The target is a bacterial KTSC domain-containing protein: MEQYANLNGHSGVMRYEISEDAIEIIFNDRSTYLYNAEKPGVKAVAEMQRLARIGMGLETYIQRHVRSDYFRKIR

The starting antibody Fv, numbered sequentially along each chain: VH: EVQLVQSGAEVKKPGESLKISCKGSGYTLTNVAFGWVRQMPGKGLEWMGDIYLRFKLKYYSEKFKVQVTISADKSISTAYLQWSSLKASDTAMYYCARDVRERGHALDYWGQGTLVTVSS VL: DIVMTQTPLSLSVTPGQPASISCRSSQSLLDDGGKNKLHWYLQKPGQSPQLLIYEASNRFEGVPDRFSGSGSGTDFTLKISRVEAEDVGVYYCMQSLIVPLTFGQGTKVEIK

Structure prediction before any mutation:
Amino acid sequence: MEQYANLNGHSGVMRYEISEDAIEIIFNDRSTYLYNAEKPGVKAVAEMQRLARIGMGLETYIQRHVRSDYFRKIR
Amino acid sequence: EVQLVQSGAEVKKPGESLKISCKGSGYTLTNVAFGWVRQMPGKGLEWMGDIYLRFKLKYYSEKFKVQVTISADKSISTAYLQWSSLKASDTAMYYCARDVRERGHALDYWGQGTLVTVSS
Amino acid sequence: DIVMTQTPLSLSVTPGQPASISCRSSQSLLDDGGKNKLHWYLQKPGQSPQLLIYEASNRFEGVPDRFSGSGSGTDFTLKISRVEAEDVGVYYCMQSLIVPLTFGQGTKVEIK
């Protein structure tokens, strides 16, 4: 798990783990979601991976373009 | 046709290591997980953990996280359950089962089970 | 962990009569898409478990229509409209909303 940089200081994203065509995200309420090539799809996951590495815009992207289209809720 | 074929029954002594396998075939979904479920003699079902072969992502029940290792070999569509040092309390039937998102992460197909007996 | 509680734990049924099994979860099993992550399994004597019902109410392939599931949130029911001899075994509910996946204690159904 990598620490999300949270460059804006207001994101609820805490940590993430990137793998091939997938990203797992832990939010500050301890909720944890897996996103992959099946849900929300390859293009969305690639953008989420890019934003996670940058450390800004990830939560906003999820709220606007992904919403509840996750593959699996972990917690 | 989806099939999960597990390795054969094992009779072991306390302290020995063991690795059992589950080979999947006949499925068309790319994002499935292999789950491991324990059933102690005369008892109910306990989910131990699972592994996504494509992503090598694995999740454990906290109860089993330090007791077993779940692993996989994607090239042969096989998941493994492994003990470094067996205890008599590990005597149980172990099932593998397929976790499919399109069915809400239900365990839709099950292996035949592997009976592990650990006795002095 | 989500605790799954089944009632009754044992059920003796006259052939041809209905049977009903209840499953209660310690928290709601509704996901963000309005789906209940609750599933029902049957383990016949000497066999592996088999999926009967997924997401509370959907029959799995090959499962007879005498099996039906209902309920939402925290309270779920499996019904068998006419119990047959081949229906004997232990029935389990399971939640897949969060890790770890958890089963109910099981309900043993037998013919009297």

Every structure and binding outcome here is a prediction from a modelled interface, not a measurement.

## Step 1

Problem: Would you keep the heavy H105E variant or drop it?

Solution: Drop it; predicted binding suffers. In CDR-H3, heavy His105 hydrogen-bonds to the backbone of target Phe71 and rests against target Phe71 and Arg72. The glutamate variant cannot be placed reliably, so blaming the loss of those contacts is only an inference.

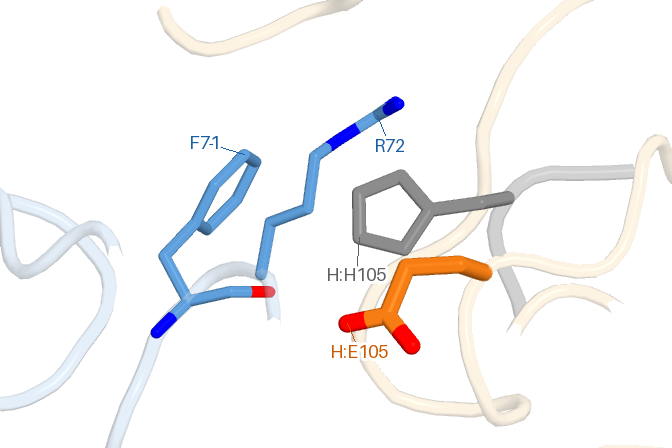
Heavy H105E near target Phe71 and Arg72, with the old side chain gray, the new one orange and target residues blue. Throughout, dashed lines are the polar contacts of just the one model drawn; the text goes by what most predictions agree on, which may be fewer bonds.

## Step 2

Problem: Compared with the running best, does light D31K improve binding?

Solution: No, predicted binding declines. Light Asp31, in CDR-L1, only grazes target Tyr70. With lysine, the model settles on no dependable arrangement, and the contacts leave the decline unexplained.

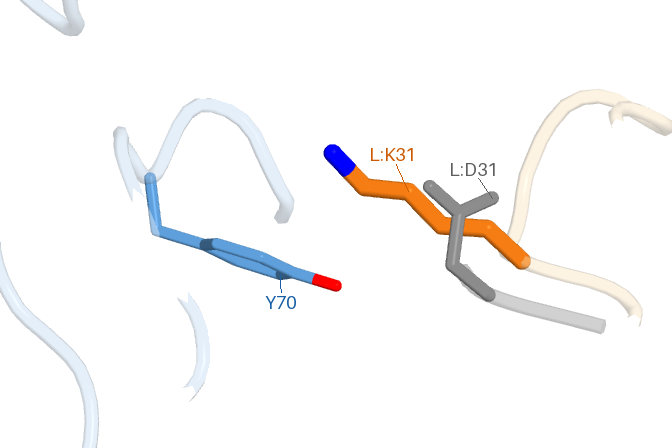
Light D31K near target Tyr70.

## Step 3

Problem: Is heavy H105N positive, negative or null for affinity?

Solution: Negative, the prediction says. Asparagine, like glutamate, yields no trustworthy structure. Since it is neutral, charge alone cannot explain both results; the position may need a ring against target Phe71 and Arg72.

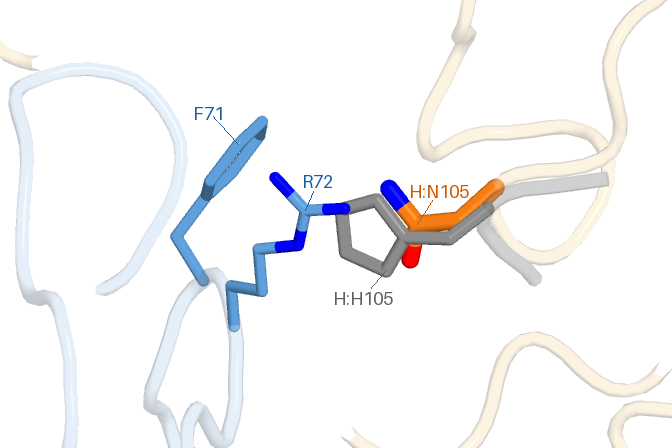
Heavy H105N near target Phe71 and Arg72.

## Step 4

Problem: What does heavy N31Y do to the strength of the complex?

Solution: It greatly strengthens the modelled complex and becomes the running best. In CDR-H1, heavy Asn31 hydrogen-bonds to target Glu38 and touches target Phe71. Tyrosine instead bonds to target Asp21 and lies against target Asp21, Asn36, Glu38 and Phe71. Its greater reach and surface seem to outweigh two losses elsewhere: heavy Phe55 leaves target Glu20, and light Val99 loses a backbone hydrogen bond to target Arg75.

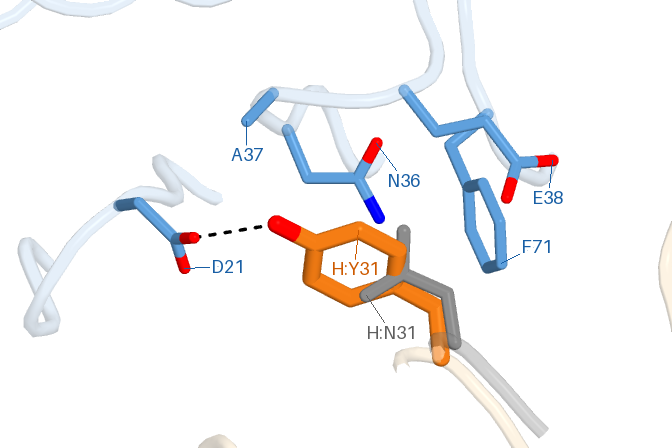
Heavy N31Y near target Asp21, Asn36, Glu38 and Phe71.

## Step 5

Problem: Is binding worse or better with heavy R101H?

Solution: Neither; predicted binding is about the same, and arginine stays. Heavy Arg101, in CDR-H3, forms a salt bridge with target Glu38 but sits near the positive target Lys39. Histidine gives up both attraction and repulsion, which may cancel, while still touching target Lys39 and Phe71.

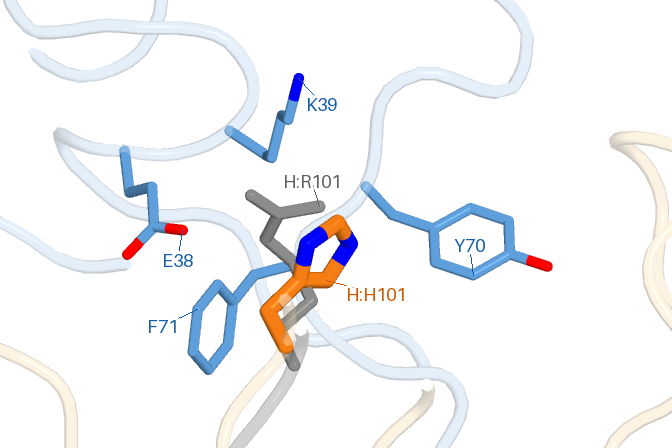
Heavy R101H near target Glu38, Lys39 and Phe71.

## Step 6

Problem: What would you expect from heavy F55Y?

Solution: Expect stronger binding; the edit joins the running best. Heavy Phe55, in CDR-H2, contacts target Ala22, Leu34 and Asn36. Tyrosine shifts onto target Ser19, Asp21 and Ala22 and hydrogen-bonds to that aspartate, although heavy Tyr31 stops packing against it. Pairing a hydroxyl with a carboxylate plausibly supplies the gain.

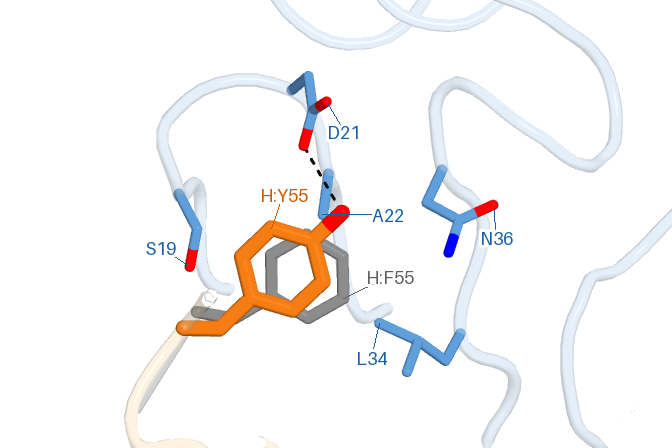
Heavy F55Y near target Ser19, Asp21, Ala22, Leu34 and Asn36.

## Step 7

Problem: Would you keep or drop heavy Y31N?

Solution: Drop it; computed binding suffers. The restored asparagine hydrogen-bonds to target Asn36 and Glu38, but lacks tyrosine's bond to target Asp21 and its packing against target Glu38. Heavy Arg101 also stops packing there. The ring's reach apparently matters more than extra hydrogen bonding.

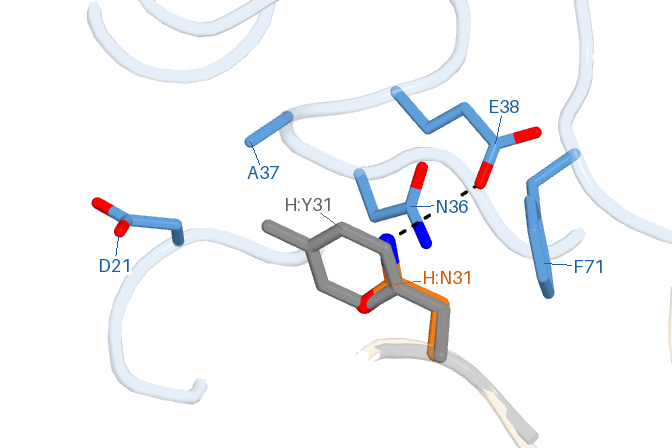
Heavy Y31N near target Asp21, Asn36, Glu38 and Phe71.

## Step 8

Problem: Does heavy Y59D improve on the running best?

Solution: No, modelled binding declines. Heavy Tyr59, in CDR-H2, hydrogen-bonds to target Glu24 and leans on it and target Ile74. Aspartate gains a salt bridge with target Arg75, but loses that packing and puts negative charge beside target Glu24, probably a poor trade. Light Ile98 also loses contact with target Lys73.

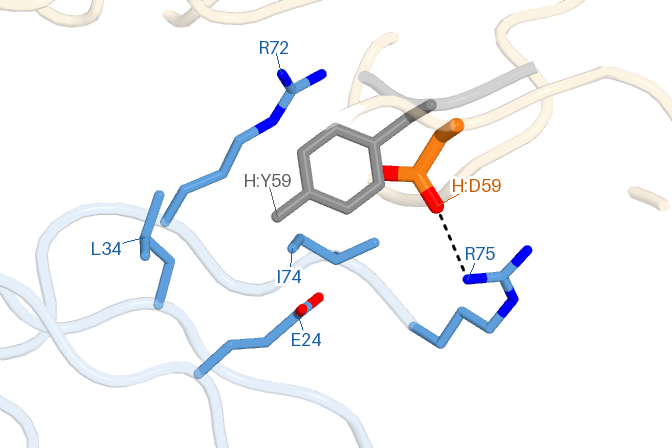
Heavy Y59D near target Glu24, Ile74 and Arg75.

## Step 9

Problem: How would you rate heavy Y59T for affinity: positive, negative or null?

Solution: Strongly negative, by prediction. Threonine makes no lasting contact with the target, and light Ile98 comes away from target Lys73 and Ile74. No charge is added, so losing tyrosine's interactions appears costly in itself.

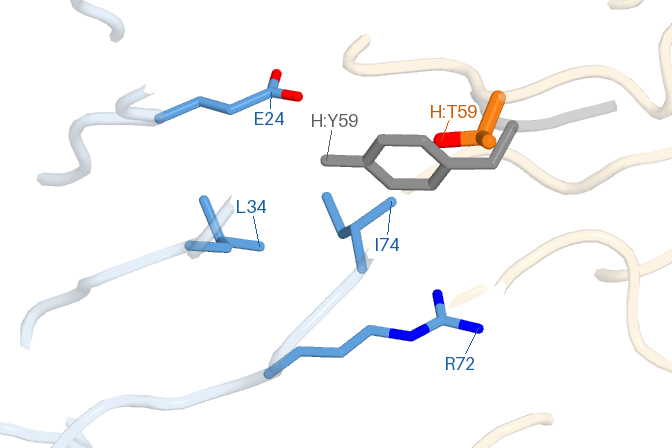
Heavy Y59T near target Glu24 and Ile74.

## Step 10

Problem: What does light I98E do to the complex's strength?

Solution: Nothing notable in the model, so isoleucine stays. Light Ile98, in CDR-L3, sits against target Lys73, Ile74 and Arg75, which glutamate merely brushes. Either that packing contributes little, or the nearby positive charges compensate.

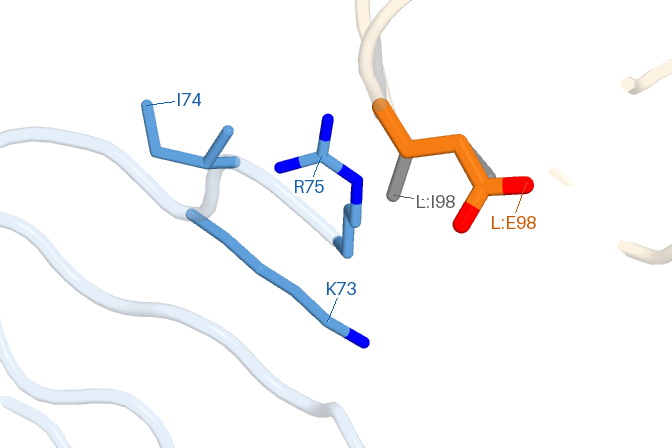
Light I98E near target Lys73, Ile74 and Arg75.

## Step 11

Problem: Is binding worse or better with light D31S?

Solution: Neither; computed binding holds level, and the running best stands. Serine skims target Tyr70 just as aspartate does. The negative charge seems dispensable, suggesting that lysine's earlier penalty comes from its length or positive charge.

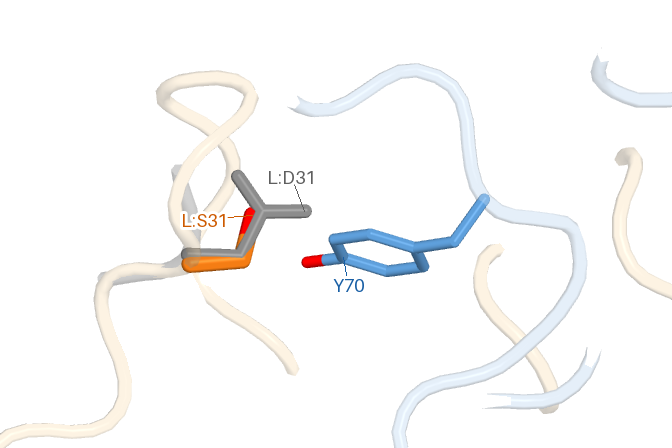
Light D31S near target Tyr70.

## Step 12

Problem: What would you expect if heavy H105F were applied?

Solution: Expect roughly unchanged binding; histidine stays. Phenylalanine loses the hydrogen bond to target Phe71's backbone but presses against target Phe71 and Arg72. Elsewhere, heavy Tyr31 loses its bond to target Asp21, while heavy Glu102 escapes the like charge of target Glu38. Set beside glutamate and asparagine, this suggests that position 105 needs its ring more than its hydrogen bond.

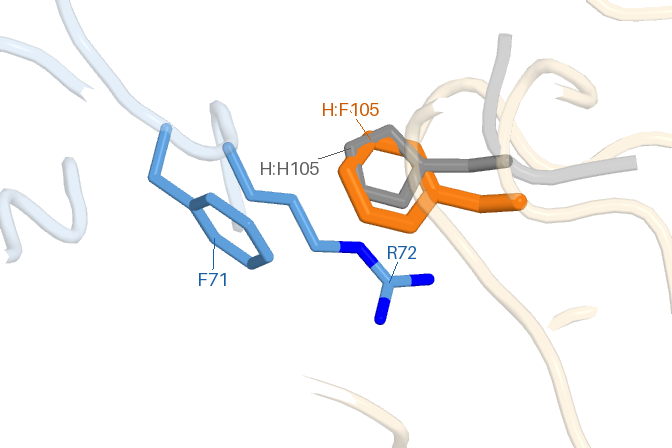
Heavy H105F near target Phe71 and Arg72.

## Step 13

Problem: Would you keep the heavy Y52F variant or drop it?

Solution: Drop it; predicted binding suffers badly. Heavy Tyr52, in CDR-H2, touches target Leu34 and Phe71 and hydrogen-bonds to target Arg72. Phenylalanine meets target Phe71 and Arg72 without that bond, and heavy Tyr55 loses contact with target Ser19. The hydroxyl probably anchors this part of the loop.

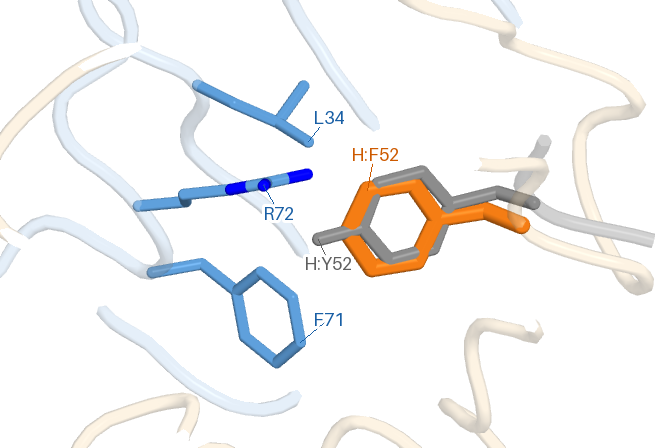
Heavy Y52F near target Leu34, Phe71 and Arg72.

## Step 14

Problem: Against the running best, does heavy Y59V improve binding?

Solution: No, predicted binding falls sharply. Valine misses target Glu24 and scarcely reaches target Arg72 and Ile74, while light Ile98 again leaves target Lys73 and Ile74. A short hydrophobic side chain seems no more able to span this gap than a short polar one.

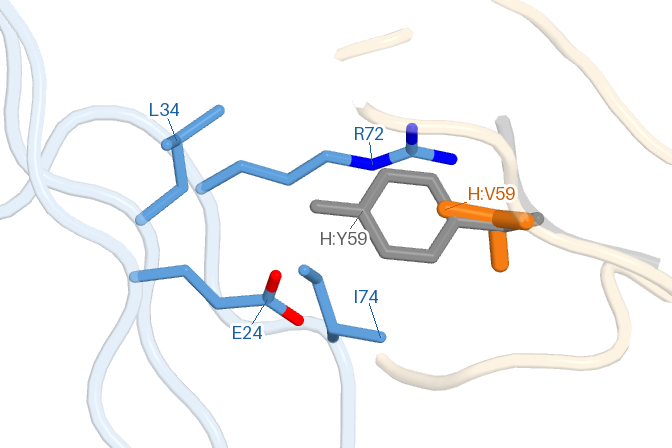
Heavy Y59V near target Glu24, Arg72 and Ile74.

## Step 15

Problem: Is heavy L57F positive, negative or null for affinity?

Solution: Positive, according to the model, and it enters the running best. Heavy Leu57, in CDR-H2, touches only target Leu34. Phenylalanine also covers target Glu17, Ser19, Ala22 and Glu24, so its broad ring likely suits the face of these strands. Heavy Tyr55 gains contact with target Glu20, while heavy Arg54 loses a salt bridge to it.

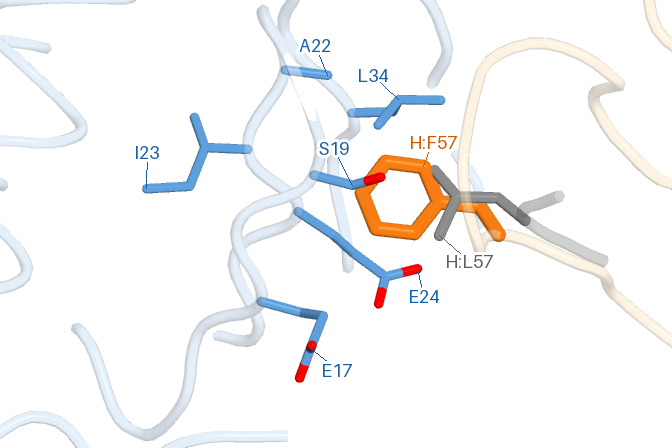
Heavy L57F near target Glu17, Ser19, Ala22, Glu24 and Leu34.

## What the predictions favor

The overall best carries heavy N31Y/F55Y/L57F and is predicted to bind far better than the start: VH: EVQLVQSGAEVKKPGESLKISCKGSGYTLTYVAFGWVRQMPGKGLEWMGDIYLRYKFKYYSEKFKVQVTISADKSISTAYLQWSSLKASDTAMYYCARDVRERGHALDYWGQGTLVTVSS VL: DIVMTQTPLSLSVTPGQPASISCRSSQSLLDDGGKNKLHWYLQKPGQSPQLLIYEASNRFEGVPDRFSGSGSGTDFTLKISRVEAEDVGVYYCMQSLIVPLTFGQGTKVEIK

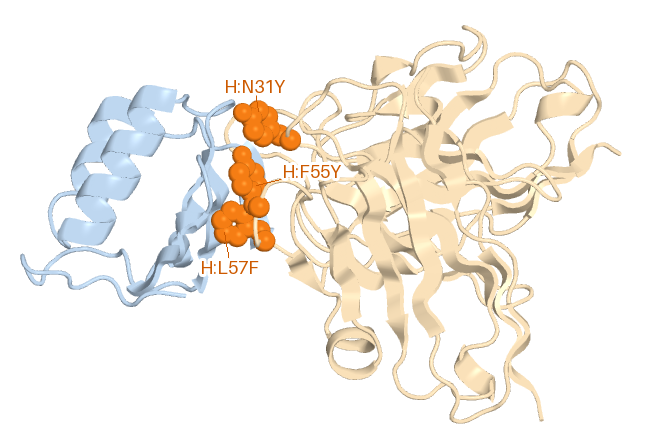
The final complex, with the target pale blue, the binder pale orange and side chains that differ from the start as orange spheres.

The predictions favor aromatic side chains across the heavy loops. Tyrosine suits positions with a polar partner: heavy 31 and 55 at target Asp21, heavy 52 at target Arg72, and heavy 59 at target Glu24. Phenylalanine suits heavy 57, and either histidine or phenylalanine serves at heavy 105.

The model also holds salt bridges from heavy Asp50 and Asp99 to target Arg72, and a backbone hydrogen bond between light Val99 and target Ile74, though no step tests these. Histidine at heavy 101, glutamate at light 98 and serine at light 31 appear tolerated. The predictions argue most strongly against shortening heavy Tyr59 or removing heavy Tyr52's hydroxyl, and also against glutamate or asparagine at heavy 105 and lysine at light 31.